Designing a minibinder for a bacterial DUF3037 domain-containing protein

This site on a bacterial DUF3037 domain-containing protein mixes nonpolar tryptophan, leucine and proline with arginine, lysine and glutamate. A binder has to cover the nonpolar surface while accommodating polar groups that would otherwise be surrounded by water.

Target sequence: MHADKLYEYAVIRLVPKPEREEFFNIGVVMFSKKEKFIRVETKICPKKFALFCPELELKEIERSLDYFKKIANGDNFASPLSHLEIPERFRWLTAVRSAIIQTSRPHPGKSADLNKTFERLFAEAVL

Starting binder, a 63-residue minibinder that meets the target with two helices and an N-terminal loop: QNITREDLEQFKQEYSELIADMIKYARKVTDREIKKVLFKAVREVKKEAKELLDEVEEDIESQ

Folding the sequences together gives this model.
């Protein structure tokens, strides 16, 4: 029987105006060093975006989010950060704070099935 | 599934190795403004590591 797998996750947040201390959740990034696992998914509800972010352009947000995802996934196009190992990519993404795209602090957990746990966390936080 | 004291030690080791690697990377960066951002991120990771480890310890003690 396989041992349960340690993981960390963070919720990805869209922060329209930091001075108002308002945000809404738009995704999850999850990482497990031992399993060499990283997964990121995002979803921006158009109605929430229109309501919360009237002064922002969705295309610019999607570009910033695409950059975030490319770093997480290690895509060669995005950044010098994309060439780092998985643990470093997760930490840089969750520790470096942009004004608009941020994350929660990482939270620990233990799971027999990382993808199943990811889908539950995504549904709870984003959907 | 309960997080154990062995799991806590694994998190501690992983953070220690990671922080050392992040500092090493940040020292190699030549752009002064990017280097500042990277070292600020290192300080944030240290803070987040403490918060995560405290959360794990609380979980263990509540078992």
């Amino acid at each position: 029987m396989h041992a349960d797998k340690l993981y960390e996750y963070a919720v990805i947040r869209l922060v329209p105006k930091p001075e108002r201390e308002e945000f809404f959740n738009i995704g999850v990034v999850m990482f497990s060093k031992k399993e060499k696992f990283i997964r990121v998914e995002t979803k921006i509800c158009p109605k929430k975006f229109a309501l919360f972010c009237p002064e922002l352009e969705l295309k610019e947000i999607e570009r910033s989010l695409d950059y975030f995802k490319k770093i997480a996934n290690g895509d060669n196009f995005a950044s010098p950060l994309s060439h780092l190992e998985i643990p470093e990519r997760f930490r840089w993404l969750t520790a470096v704070r942009s004004a608009i795209i941020q994350t929660s602090r990482p939270h620990p957990g233990k799971s027999a099935d990382l993808n199943k746990t990811f889908e539950r966390l995504f549904a709870e936080a984003v959907l | 599934q309960n997080i154990t004291r062995e799991d806590l030690e694994q998190f501690k080791q992983e953070y220690s190795e990671l922080i050392a690697d992040m500092i090493k990377y940040a020292r190699k960066v030549t752009d002064r403004e990017i280097k500042k951002v990277l070292f600020k991120a290192v300080r944030e990771v240290k803070k987040e590591a403490k918060e995560l480890l405290d959360e794990v310890e609380e979980d263990i003690e509540s078992q």

Every structure and binding outcome here comes from computation, and none is measured. Each candidate is compared with the parent sequence, the best design up to that point.

The binder's Glu55, in helix 2, forms a salt bridge with target Arg105, hydrogen-bonds to His107 and rests on Pro108. Is the E55L variant predicted to retain less affinity than the parent sequence?

Prediction: Yes, it retains less. Its position on the target is uncertain, but leucine can form neither polar bond, which probably explains the loss.

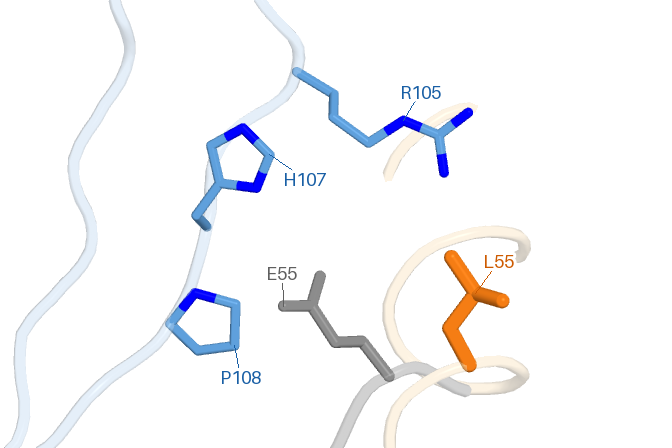
E55L beside target Arg105, His107 and Pro108, with the old side chain gray, the new one orange and target residues blue. Here and below, any dashes link polar atoms that lie close in one sampled model; the discussion ignores those that don't recur across predictions.

In helix 1, binder Phe11 lies against target Leu6, Glu8 and Pro108. In helix 2, binder Glu48 pairs with target Arg97 and touches Pro106. Is the design a worse predicted binder after F11G and E48D?

Prediction: Yes, it binds worse. No reliable bound structure emerges. Glycine removes the aromatic ring and tends to destabilize helices, while aspartate shortens the acid's reach, so either swap could be responsible.

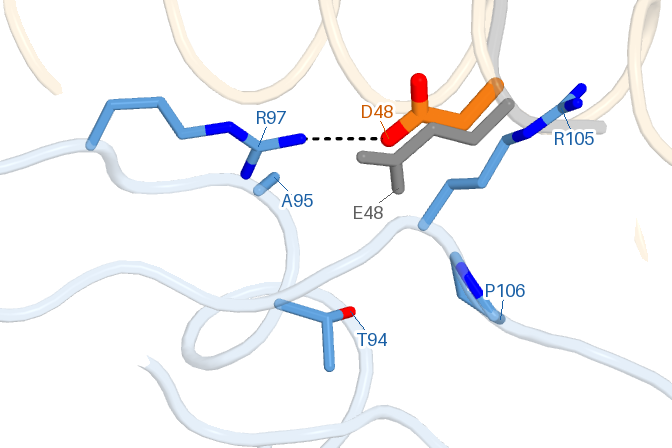
E48D near target Thr94, Arg97 and Pro106.

In helix 2, binder Glu51 leans on target Arg105, and binder Leu52 sits among target Glu8, Pro106 and Pro108. Is the candidate with E51W and L52W predicted to be the better binder?

Prediction: No, it is predicted worse. Two bulky indole rings may crowd this surface, though the model is too uncertain to show it.

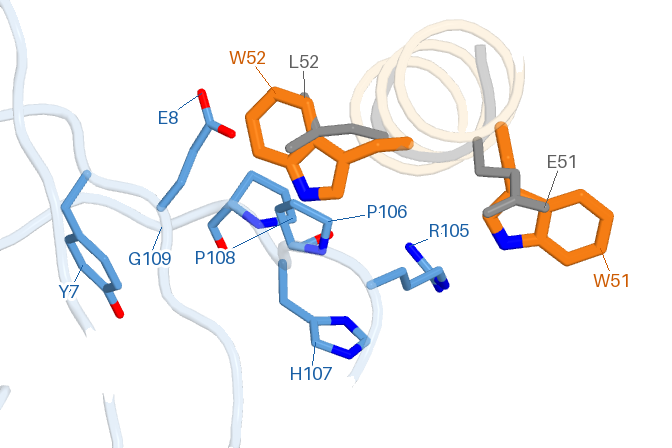
E51W and L52W laid onto the parent's pose, near target Glu8, Arg105, Pro106 and Pro108.

Binder Glu44, also in helix 2, only grazes target Ala95 and Arg97, while binder Glu48 makes a salt bridge to that arginine. What is the expected outcome of E44K with E48R?

Prediction: Binding is likely impaired relative to the parent sequence. The new contacts are unclear, but turning two acids into bases near target Arg97 plausibly creates repulsion.

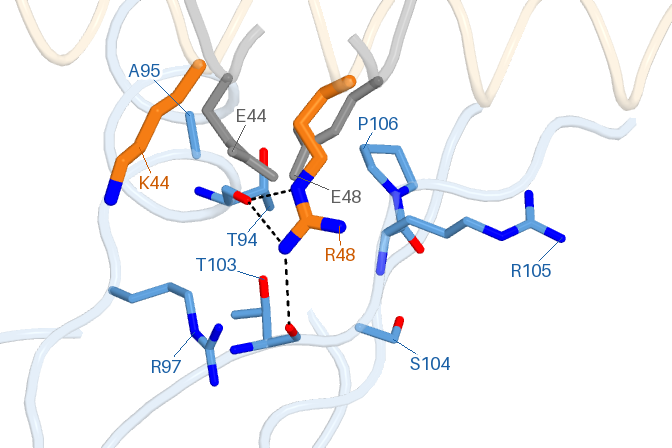
E44K and E48R near target Ala95, Arg97, Arg105 and Pro106.

Binder Asp7, in helix 1, touches target Leu6 and forms a salt bridge with Lys110. Binder Leu52 contacts target Glu8, Pro106 and Pro108. Do D7Y and L52W undermine the parent's modelled binding?

Prediction: Yes, severely. There is no dependable pose to inspect. A lost charge pair and an oversized ring may both contribute, and L52W is not tested alone.

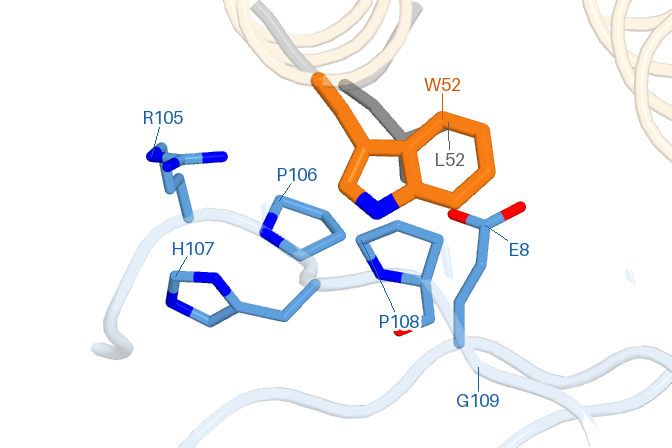
L52W superimposed on the parent's pose, near target Glu8, Pro106 and Pro108.

Binder Glu51 lies against target Arg105. Would the E51R variant be expected to bind less well than the parent sequence?

Prediction: Yes, less well. Although its placement is unresolved, a likely cause is a new positive charge facing the target's arginine.

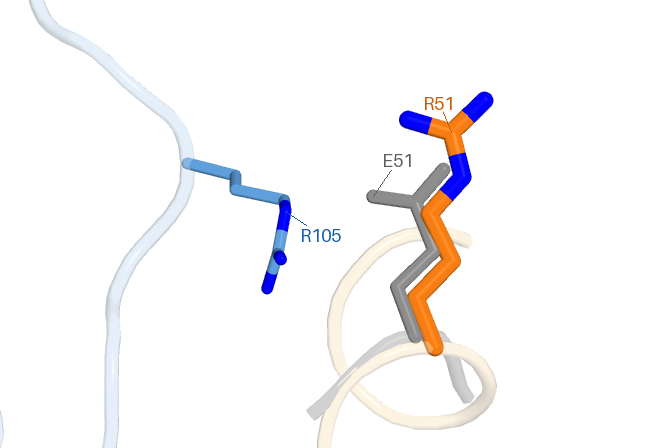
E51R beside target Arg105.

Binder Leu38, in helix 2, rests against target Trp92. Does the L38F variant retain less predicted affinity than the parent sequence?

Prediction: No, it retains about the same. Phenylalanine meets the same tryptophan, suggesting that either nonpolar side chain serves. The starting design remains the parent.

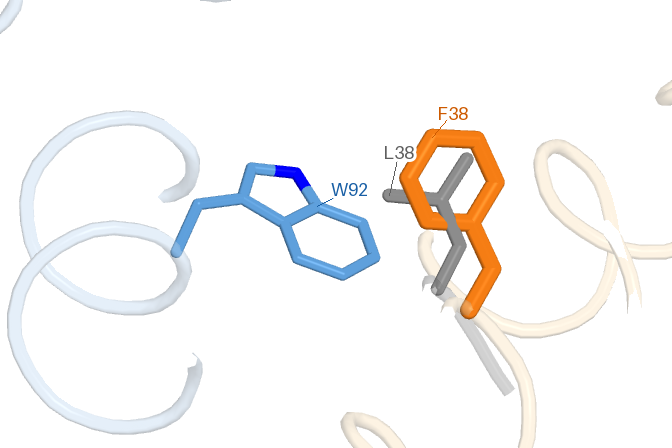
L38F beside target Trp92.

Binder Glu48 has its salt bridge to target Arg97 and its contact with Pro106. Is the design a worse predicted binder after E48Q?

Prediction: No, it binds far better, and this candidate becomes the parent sequence. The glutamine gives up the salt bridge, hydrogen-bonds to the backbone of target Thr94 and touches Ala95 as well as Pro106. Its amide has the reach of glutamate but can donate a hydrogen bond, which probably suits a spot beside a backbone carbonyl.

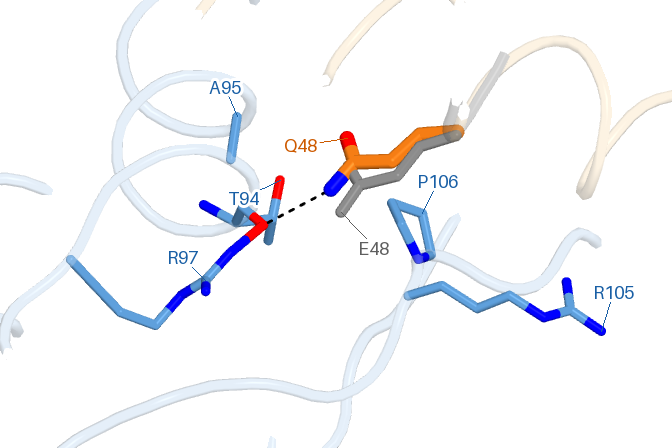
E48Q among target Thr94, Ala95, Arg97 and Pro106.

Binder Val45, in helix 2, lightly brushes target Arg91 and Ala95, while binder Glu55 bonds to target Arg105 and His107. Is the candidate with V45Y and E55Q predicted to be the better binder?

Prediction: No, it is predicted far worse. The tyrosine lies against target Arg91. The glutamine hydrogen-bonds to target Arg105 and still touches Pro108, but the salt bridge and the His107 bond are gone. Binder Glu51 and Leu52 also lose touch with target Arg105 and His107, respectively. The missing charge, the added bulk or both may loosen helix 2.

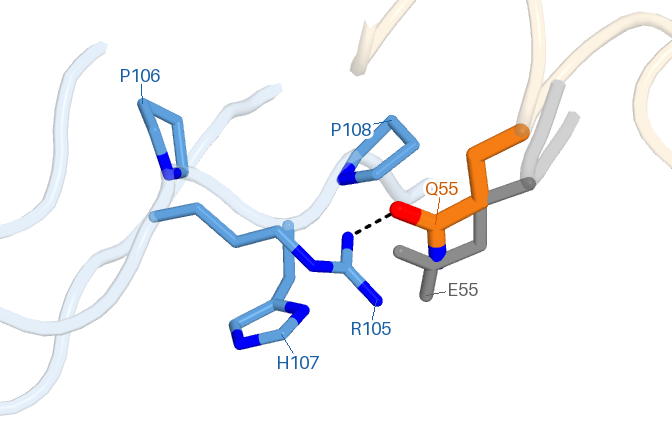
E55Q near target Arg105, His107 and Pro108.

Binder Asn2, in the N-terminal loop, hydrogen-bonds through its backbone to target Lys110. What binding outcome is expected from N2Y?

Prediction: It is likely comparable to the parent sequence, which stays. The bond persists, presumably because it does not involve the swapped side chain.

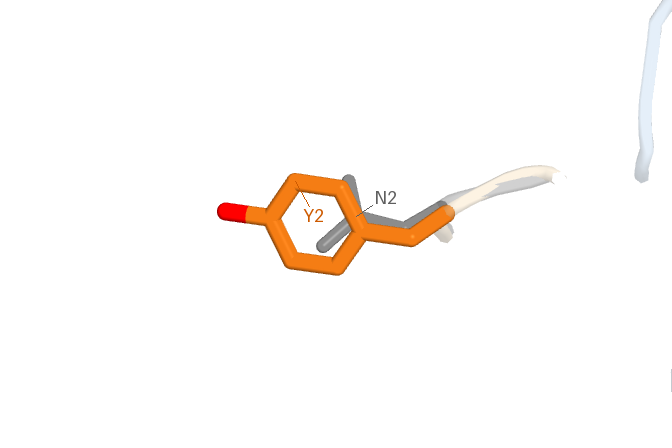
N2Y, with no target residue close enough to draw.

Does N2Q, at that same backbone contact with target Lys110, undermine the parent's predicted binding?

Prediction: No, it keeps pace, though it is not carried forward. The backbone bond survives again, so side-chain identity seems to matter little here.

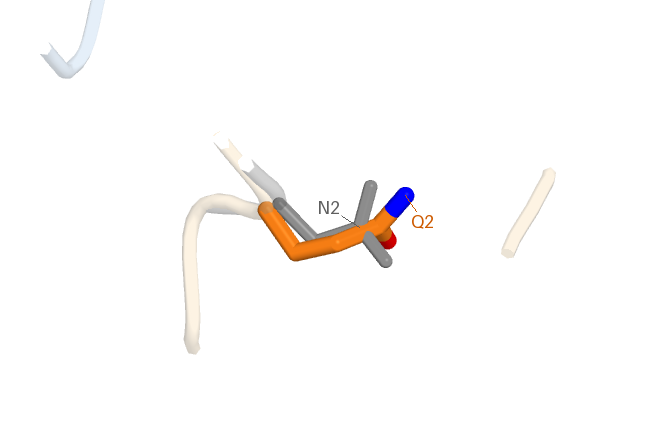
N2Q, with no target residue within drawing range.

In the parent carrying E48Q, binder Glu55 still engages target Arg105, His107 and Pro108. Would E55L be expected to bind less well in this background?

Prediction: Yes, far less well. Leucine scarcely reaches target Arg105 and makes neither polar bond. Binder Glu51 loses that arginine too, and binder Asn2 loses its bond to target Lys110. Some new packing elsewhere does not compensate, suggesting that the glutamate helps seat the whole binder.

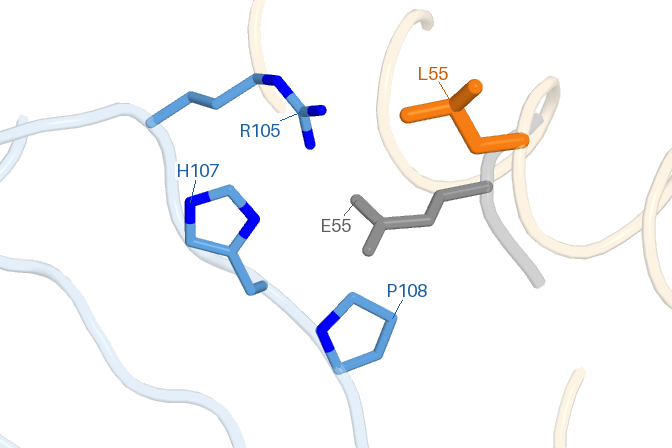
E55L near target Arg105, His107 and Pro108.

Binder Ile3, in the loop, touches target Gly109 and Lys110. Does the I3F variant retain less computed affinity than the parent sequence?

Prediction: No, it holds more, and I3F joins E48Q in the parent. Phenylalanine keeps both contacts and adds target Leu6 and Pro108, so its broad ring probably covers this nonpolar patch more fully. Binder Gln1 also shifts from target Asp4 to Gly109 and the backbone of Lys110.

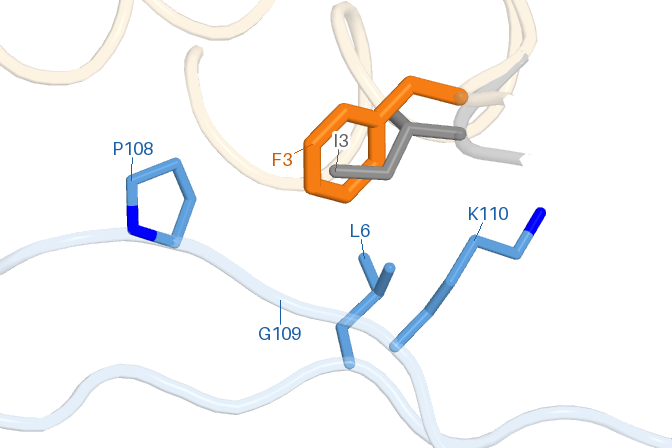
I3F among target Leu6, Pro108, Gly109 and Lys110.

Binder Leu18, in helix 1, lies against target Glu88 and Arg91, and binder Glu44 now rests on target Ala95. Is the design a worse predicted binder after L18D and E44T?

Prediction: No, it binds far better, and both swaps enter the parent sequence. The aspartate forms salt bridges with target Lys33 and Arg91, while the threonine keeps the Ala95 contact. Binder Met22 gains target Arg91, and binder Tyr25 gains target Leu81. An acid between two basic side chains is a plausible explanation, but neither swap is tested separately.

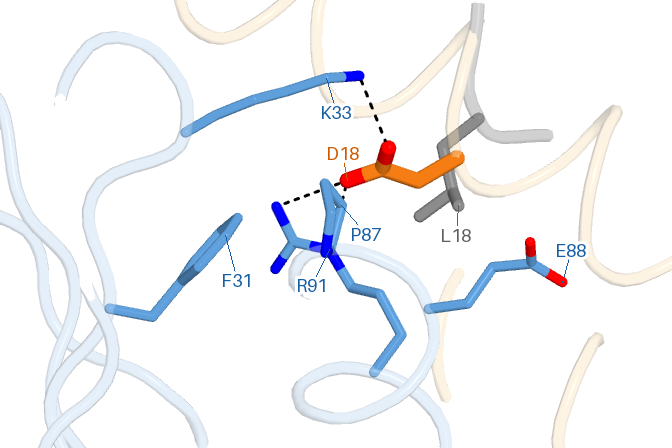
L18D near target Lys33, Glu88 and Arg91.

Binder Glu14, in helix 1, touches target Lys33 and sits near the like charge of target Glu8. Is the E14Q variant predicted to be the better binder?

Prediction: No, it is predicted comparable, and the parent stays. Glutamine keeps the lysine contact and removes the pairing of like charges. Any relief may be offset by weaker attraction to the lysine.

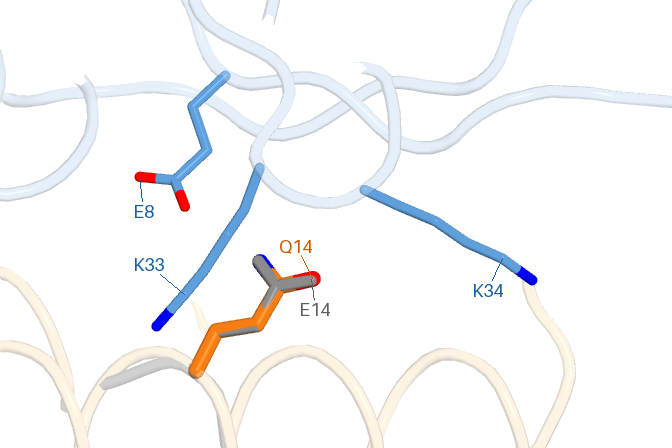
E14Q near target Glu8, Lys33 and Lys34.

What outcome is expected when E14W replaces that same binder glutamate beside target Glu8 and Lys33?

Prediction: Binding is likely comparable, so the swap is not kept. Tryptophan spreads across target Leu6, Lys33 and Lys34, and the contacts do not explain why this brings no gain.

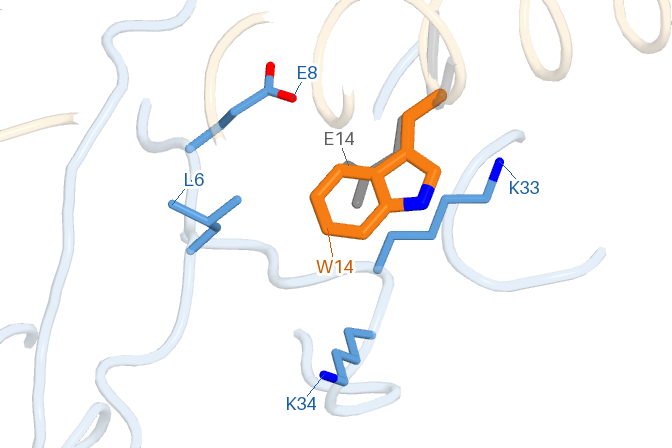
E14W near target Leu6, Glu8, Lys33 and Lys34.

Binder Gln1, at the tip of the loop, touches target Gly109 and hydrogen-bonds to the backbone of Lys110. Does Q1L undermine the parent's modelled binding?

Prediction: No, it keeps pace, without replacing the parent. Leucine only skims target Pro108, Gly109 and Lys110. A hydrogen bond at a potentially mobile chain end may be worth little.

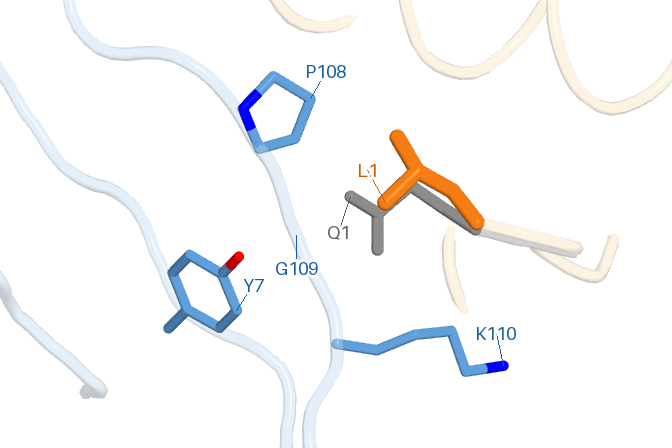
Q1L near target Pro108, Gly109 and Lys110.

The best design overall carries I3F, L18D, E44T and E48Q. Its interface is modelled with confidence, and it is predicted to bind far better than the start.

Final sequence: QNFTREDLEQFKQEYSEDIADMIKYARKVTDREIKKVLFKAVRTVKKQAKELLDEVEEDIESQ

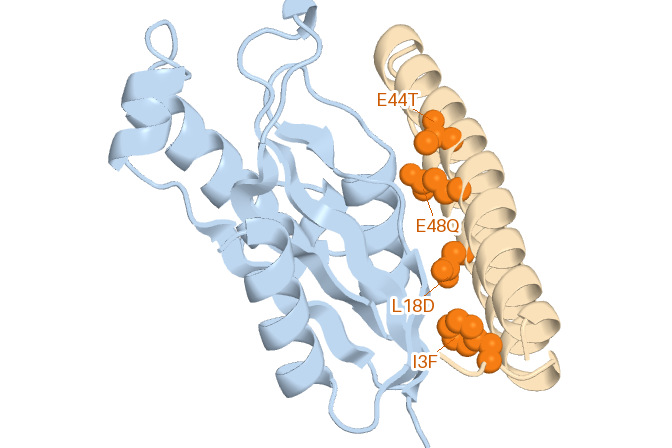
The final complex, with the target pale blue, the binder pale orange and the side chains that differ from the start as orange spheres.

The predictions favor polar groups matched to their local partners. These are glutamine at binder position 48 for the backbone of target Thr94, glutamates at 51 and 55 for target Arg105, and aspartate at 18 between target Lys33 and Arg91, the last supported only together with threonine at 44.

They also favor phenylalanine at binder position 3 over target Leu6 and Pro108. Binder Phe11 and Leu52 help cover that proline, while binder Met22, Tyr25 and Leu38 meet target Trp92. Binder positions 1, 2, 14 and 38 tolerate the swaps tried without gaining from them.

The predictions argue against leucine at binder position 55 and arginine at 51. On the weaker evidence of paired swaps, they also discourage basic side chains at 44 and 48, glycine at 11, and large aromatic rings at 7, 45 and 52.